The target is a bacterial HTH cro/C1-type domain-containing protein.

Target sequence: MDRGQRARLIRTTRTKLGLSQGEFANRFHVPVGTLRDWEQARATAPDFAIAYVRVIGQYPEMVAKAVA

Starting antibody Fv, numbered sequentially along each chain: VH: EVQLVESGAEVKKPGASVKVSCKASGYIFDNFMIHWVRQAPGQRLEWMGWIMLNFENAKYSQKFQDRVTITRDTSASTAYMELSSLRSEDTAIYYCARDIEVYDSDLKISYIHGMGYWGQGTLVTVSS VL: QSALTQPASVSGSPGQSITISCTGTSSDLGDYSGVSWFQQHPGKAPKLMLYDDSKRPSGVSSRFSGSKSGNTASLTISGLQAEDEADYYCSSQSDDVHWVFGGGTKLTVL

Here is the predicted structure of the unmutated complex.
């Protein structure tokens, strides 16, 4: 996936959960500035972040509890 | 088939509250948000808010946030919208709606978009 | 102001093409949200005609097409038919977690 596809994956996963960038950042321990840069395609989200986002998308409440 | 069936028409006096229900069928209720949209006679659609199962999350339009509460009962596959402190200008048809689900083959994920499924609408009349 | 601006009315003759505009701020029509378009006949619930700027749900005629450029989205109906006479609304995400509708456009087929 290129930078734009990664940005869309992150934003789509977050918005499907109904979370603002601030809420998502807080619950899943992603710095909000980093999350904004990824979603705006100002930076390329690394592979581990994409893997994390995919797991969040499948098990959002379990992951939120696990990393709380 | 996806269906959203709303409760029947209501007549209320100013100052009262109304609670409209939206019963969902034909899909896994927990996987989608439910929007509430109203339309006064001859006027535009107004988005009121939505609810999502995850994180017991509800969001409201700034216009309605002080008077609207959106809730859900997962065991009944039903969403509710309650509007308090009713005024005559709250006379409107109240719709519930669900987004469509779209699969993105390039990203290998599903996402939700648009309000593709709508209830039949519930007329709420507020008169003195 | 977060409202999306649409013309109040548009008219066309059978067989013609018409275009309805929807203009907002960058945050209302911005970089992250696709625009949806709805058709509403009198007394009926809205029907989704387009989502994600230009995509058609199953069962929607290819006569309906959409685009977005800058802060303006457009709905184009080609081969105009009498049953296309209705109100049309655009909608998008107005910020991170809120939605907004345009004011609506009455399409008259003459």
């Amino acid at each position: 996936m290129d930078r734009g596809q990664r940005a869309r994956l992150i934003r789509t996963t977050r918005t499907k959960l109904g979370l603002s960038q601030g809420e998502f950042a807080n619950r899943f321990h992603v710095p909000v500035g980093t999350l904004r840069d990824w979603e705006q395609a100002r930076a390329t989200a690394p592979d581990f972040a994409i893997a994390y986002v995919r797991v969040i998308g499948q098990y959002p409440e379990m992951v939120a509890k696990a990393v709380a | 088939e996806v269906q959203l069936v709303e409760s029947g028409a209501e007549v209320k006096k100013p100052g009262a509250s109304v609670k409209v229900s939206c019963k969902a069928s034909g899909y896994i209720f927990d996987n989608f948000m439910i929007h509430w949209v109203r339309q006064a006679p001859g006027q535009r659609l107004e988005w009121m808010g939505w609810i999502m199962l995850n994180f017991e999350n509800a969001k409201y339009s700034q216009k309605f946030q002080d008077r609207v509460t959106i809730t859900r009962d997962t065991s009944a596959s039903t969403a509710y919208m309650e509007l308090s402190s009713l005024r005559s200008e709250d006379t409107a048809i109240y719709y519930c709606a669900r987004d469509i689900e779209v699969y993105d083959s390039d990203l290998k994920i599903s996402y939700i978009h648009g309000m593709g499924y709508w209830g039949q609408g519930t007329l709420v009349t507020v008169s003195s | 102001q977060s409202a999306l601006t649409q013309p109040a009315s548009v008219s066309g003759s059978p067989g013609q093409s018409i275009t309805i505009s929807c203009t907002g701020t960058s945050s209302d029509l911005g970089d992250y949200s696709g625009v949806s378009w709805f058709q509403q006949h009198p007394g009926k619930a809205p029907k989704l005609m387009l989502y994600d700027d230009s995509k058609r749900p199953s069962g929607v005629s290819s006569r309906f097409s959409g685009s977005k450029s800058g802060n303006t989205a457009s709905l184009t109906i080609s081969g105009l038919q009498a049953e296309d006479e209705a109100d049309y609304y655009c909608s998008s995400q107005s910020d991170d977690v809120h939605w907004v509708f345009g004011g609506g456009t009455k399409l008259t087929v003459l």

All structures and effects on binding described here are computed rather than measured, and reflect how a structure prediction model judges the interface.

## Variant 1

Heavy-chain F55L shrinks a CDR-H2 residue that rests against target L19, R27, F28, P60, E61 and A64. Light-chain V97G removes a CDR-L3 side chain lying on target G18 and L19. The variant is less likely to bind, by the model, and the starting design remains the incumbent. The leucine keeps only target P60 and E61, and the glycine just grazes target G18. Lost nonpolar contact is a likely cause, though the edits cannot be separated here.

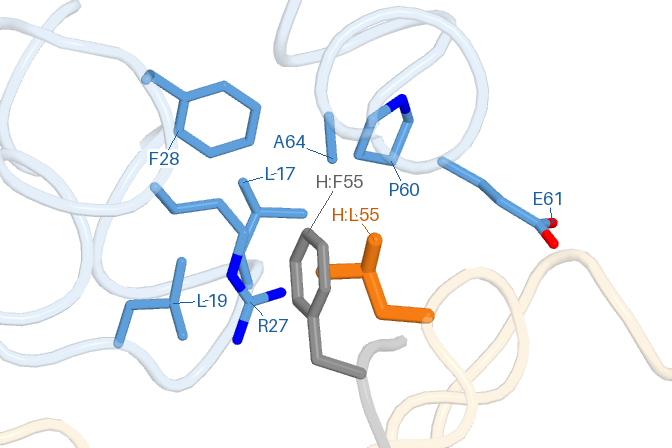
Heavy-chain F55L (old side chain gray, new orange) with target residues in blue, including L19, R27, P60 and E61. Each close-up shows one of several predicted models, with close polar atoms joined by dashes; some don't hold up in repeat predictions, and the text doesn't count them.

## Variant 2

Light-chain Y32D replaces a CDR-L1 tyrosine that has a backbone hydrogen bond with target R11, while light-chain V97F enlarges the valine on target G18 and L19. The calculation disfavors the pair. The phenylalanine extends to target T15 and S20, but the aspartate only skims target R11 and Q40. Any benefit of the wider contact may be outweighed by the change in CDR-L1.

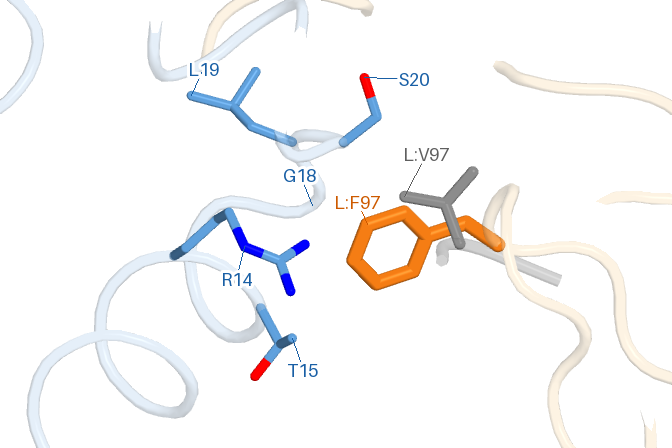
Light-chain V97F with target R14, T15, G18, L19 and S20.

## Variant 3

Heavy-chain N57L alters a CDR-H2 residue with no persistent target contact, and heavy-chain Y111A trims a CDR-H3 tyrosine lying against target T12. This variant comes out ahead in the prediction and becomes the incumbent, carrying both edits forward. The leucine brushes target R27, and the alanine hardly reaches target T12. The tyrosine ring appears dispensable, but these faint contacts do not explain the gain or assign it to either edit.

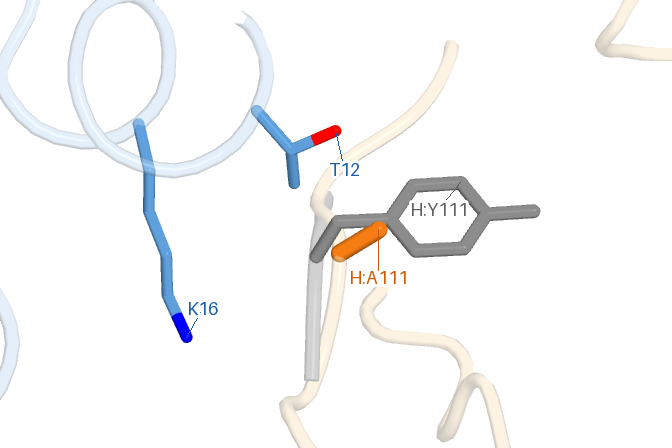
Heavy-chain Y111A with target T12 and K16.

## Variant 4

Heavy-chain I109N puts an amide where a CDR-H3 isoleucine meets target L9 and T12. Light-chain Y32I replaces the tyrosine, which in the incumbent leans on target R11 and Q40. The prediction is essentially unchanged, and neither edit is kept. The asparagine retains target L9 and hydrogen-bonds to target T13, while the isoleucine stays against target R11. New polar contacts may offset the lost packing.

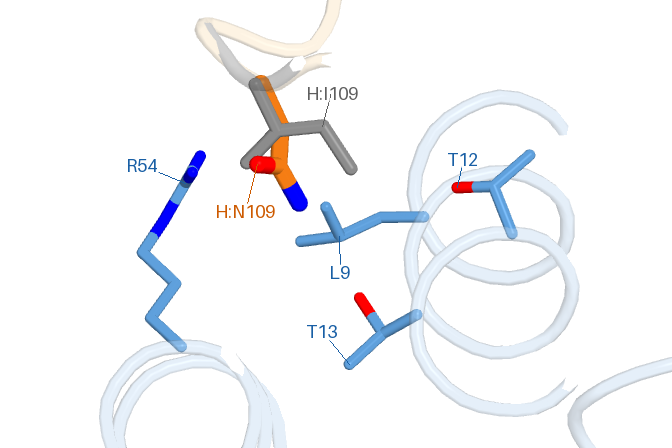
Heavy-chain I109N with target L9, T12, T13 and R54.

## Variant 5

Heavy-chain L107W enlarges a CDR-H3 leucine that nestles against helical target residues Q5, R8 and L9 and has a backbone hydrogen bond with target R54. Light-chain Y32S removes the ring beside target R11 and Q40. The predicted loss is large. The model cannot place this variant with confidence, so its contacts are unknown. Tryptophan may be too bulky for the leucine's site, although the serine could also contribute.

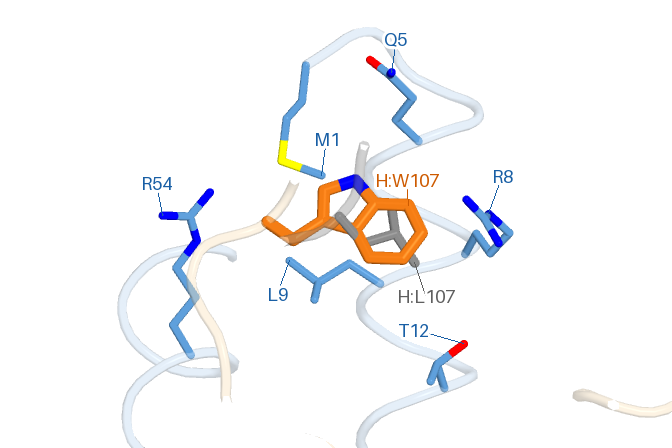
Heavy-chain L107W with target residues including Q5, R8, L9 and R54.

## Variant 6

Heavy-chain F55L is now made alone. In the incumbent, the phenylalanine touches target R27, P60, E61 and A64, with a backbone hydrogen bond to target E61. The calculation finds the two designs about level, so the incumbent stands. Leucine keeps target P60 and E61 and settles against target L17 and L19, apparently an adequate exchange. This points toward light-chain V97G as the liability in variant 1, though the backgrounds differ.

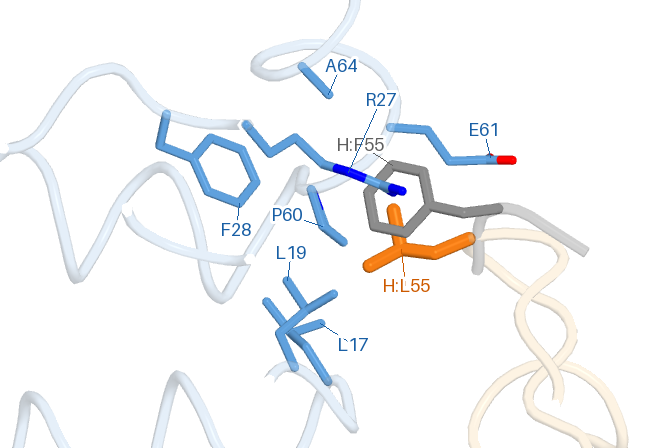
Heavy-chain F55L with target residues including L17, L19, P60 and E61.

## Variant 7

Heavy-chain S110P changes a CDR-H3 serine that shares a backbone hydrogen bond with target K16. By the model, binding is about as likely as before, and the edit is not adopted. The proline loses that bond and makes only glancing contact with the lysine. Either the bond contributes little, or a stiffer loop compensates for it.

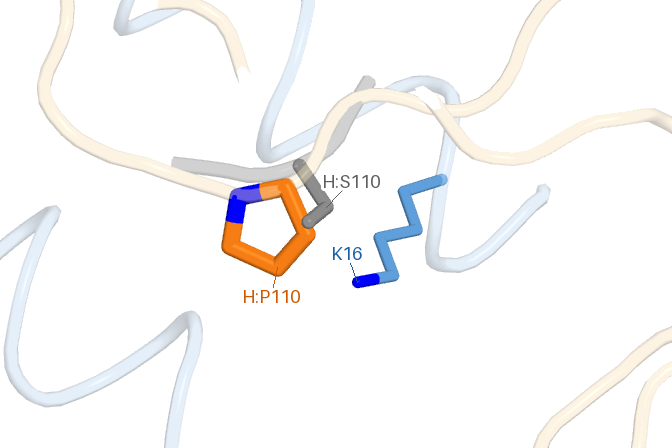
Heavy-chain S110P with target K16.

## Variant 8

Heavy-chain I112R introduces a positive charge where a CDR-H3 isoleucine lies against target K16. The calculation favors the edit, and this variant becomes the incumbent. Arginine still lies along the lysine, bringing like charges close. Elsewhere, heavy-chain M52 and L57 gain contact with target L17 and G18 respectively, heavy-chain N54 eases off target E61, and light-chain K55 approaches the similarly charged target R8. The charge pairings do not explain the gain, which may instead reflect closer seating of CDR-H2.

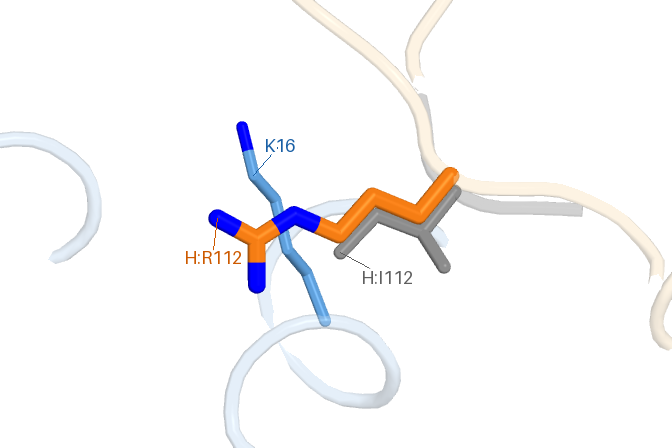
Heavy-chain I112R with target K16.

## Variant 9

Heavy-chain F55L is combined with light-chain Y32D. The phenylalanine now covers target L19, R27, P60, E61 and A64, whereas the tyrosine only grazes target R11. The variant comes out far behind in the prediction. Leucine holds just target L19 and P60, the aspartate rests on target R11, and light-chain D96 gains a salt bridge with target R14. Because heavy-chain F55L alone is neutral on the previous incumbent, the aspartate is the likelier cause.

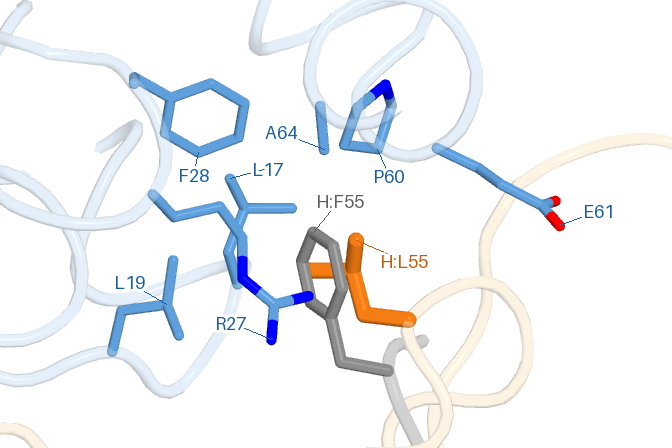
Heavy-chain F55L with target residues including L19, R27, P60 and A64.

## Variant 10

Heavy-chain M52N makes a CDR-H2 residue on target L17 shorter and polar. Light-chain D28N neutralizes a CDR-L1 residue with no lasting target contact. The result is a predicted loss. Heavy-chain N52 hydrogen-bonds to the backbone of target L17, but heavy-chain F55 loses its bond to target E61 and its contact with target A64, and heavy-chain L57 leaves target G18. The methionine may help position the whole loop, though its effect is not isolated.

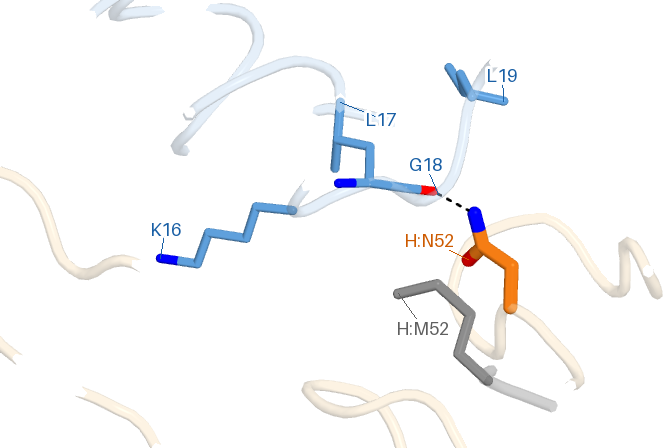
Heavy-chain M52N with target K16, L17, G18 and L19.

## Variant 11

Light-chain Y32D is made alone, replacing the tyrosine that lightly touches target R11. The calculation strongly disfavors it. The aspartate gains packing and a backbone hydrogen bond with target R11, so local contacts do not explain the result. Farther away, heavy-chain F55 loses target A64 and heavy-chain L57 loses target G18, suggesting a shift in how the antibody sits. This edit could account for much of the predicted loss in variant 9.

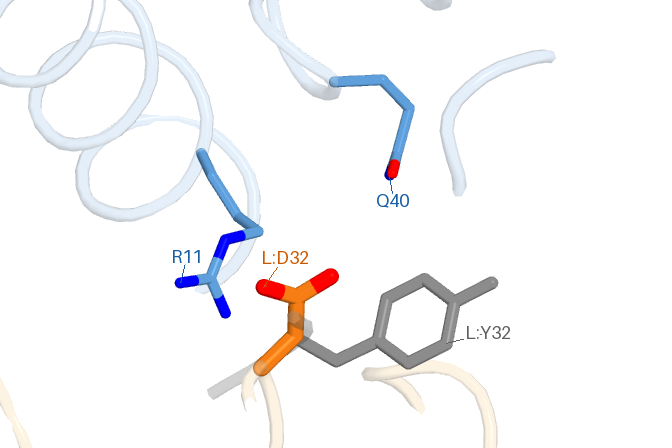
Light-chain Y32D with target R11 and Q40.

## Variant 12

Heavy-chain L107K replaces the leucine on target Q5, R8 and L9, whose backbone hydrogen bond involves target R54. The variant is much less likely to bind, by the model, and no reliable arrangement of the complex emerges. Lysine would bring positive charge near target R8 and R54 while giving up a branched nonpolar surface. Together with variant 5, this suggests a site suited to a medium-sized hydrophobic residue.

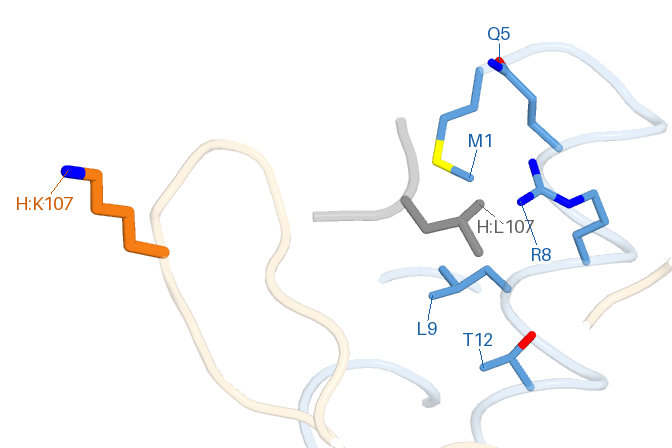
Heavy-chain L107K, laid onto the earlier design's pose, with target M1, Q5, R8, L9 and T12.

## Variant 13

Heavy-chain M52N again replaces the methionine on target L17, this time with heavy-chain E101L, which removes a CDR-H3 glutamate salt-bridged to target K16. A large predicted loss follows. The asparagine again bonds to the backbone of target L17, the leucine finds no stable partner, and heavy-chain F55 withdraws from target E61 and A64. The deeper loss than in variant 10 suggests that the salt bridge matters, perhaps because it balances the nearby charge of heavy-chain R112.

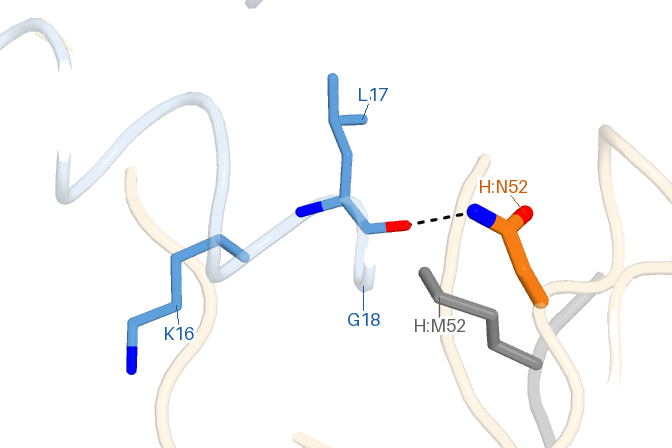
Heavy-chain M52N with target K16, L17 and G18.

## Variant 14

Heavy-chain N54L changes a CDR-H2 asparagine in marginal contact with target L17, P60 and E61. Heavy-chain S110Y enlarges the serine that has a backbone hydrogen bond with target K16. The pair falls behind the incumbent in the prediction. The tyrosine preserves that bond, and the leucine presses on target P60 and E61, but heavy-chain F55 loses target E61 and A64. The leucine may be displacing its neighbor, although the tyrosine cannot be excluded as a cause.

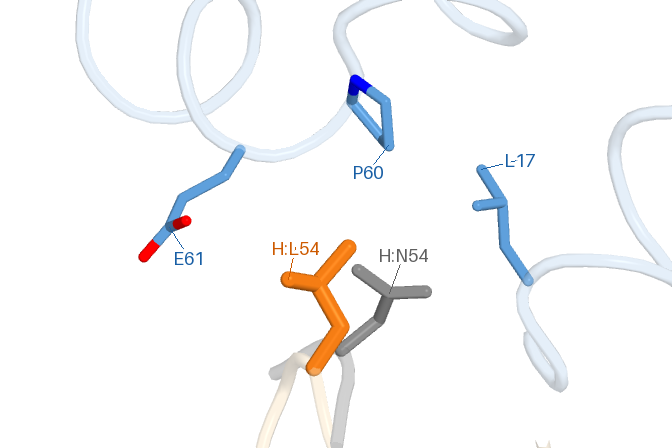
Heavy-chain N54L with target L17, P60 and E61.

## Variant 15

Heavy-chain N54L is paired with light-chain Y32D, replacing the asparagine that skims target L17, P60 and E61 and the tyrosine that skims target R11. The combination is heavily disfavored by the calculation. The leucine again meets target P60 and E61 as heavy-chain F55 loses the latter, and the aspartate lies on target R11 with a backbone hydrogen bond. Given variant 11, the aspartate alone could produce a loss this large.

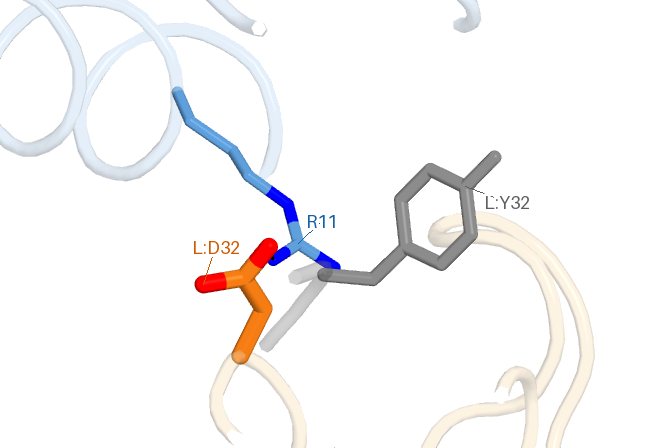
Light-chain Y32D with target R11.

## Final design

The best design is variant 8, which carries heavy-chain N57L, Y111A and I112R. It comes out far ahead of the starting design in the prediction, with a confidently modelled interface.

Final sequence: VH: EVQLVESGAEVKKPGASVKVSCKASGYIFDNFMIHWVRQAPGQRLEWMGWIMLNFELAKYSQKFQDRVTITRDTSASTAYMELSSLRSEDTAIYYCARDIEVYDSDLKISARHGMGYWGQGTLVTVSS VL: QSALTQPASVSGSPGQSITISCTGTSSDLGDYSGVSWFQQHPGKAPKLMLYDDSKRPSGVSSRFSGSKSGNTASLTISGLQAEDEADYYCSSQSDDVHWVFGGGTKLTVL

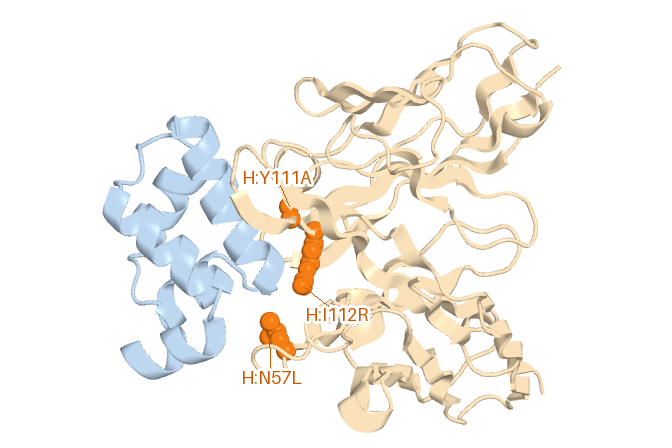
The final complex, with the target pale blue, the binder pale orange and side chains that differ from the start as orange spheres.

The predictions favor an interface carried mainly by the heavy chain. In CDR-H3, heavy-chain L107 and I109 lie along the helix around target L9. The first appears to need a moderate hydrophobic side chain, while the second may accept an amide. Acidic heavy-chain E101 and D104 pair with target K16 and R8 respectively. Arginine is preferred over isoleucine at heavy-chain 112 despite the adjacent target lysine, and alanine suffices at heavy-chain 111.

In CDR-H2, the favored design sets nonpolar heavy-chain W50, M52 and L57 against target L17 and G18, and heavy-chain K59 against target E23. Heavy-chain F55 spans the patch formed by target L19, R27, P60, E61 and A64, where leucine is tolerated in one background. Light-chain V97 adds nonpolar contact with target T15, G18 and L19.

The calculations argue most clearly against lysine at heavy-chain 107 and aspartate at light-chain 32, even though the latter faces a target arginine. Evidence from paired edits also counts against tryptophan at heavy-chain 107, asparagine at heavy-chain 52, leucine at heavy-chain 54 or 101, and glycine at light-chain 97.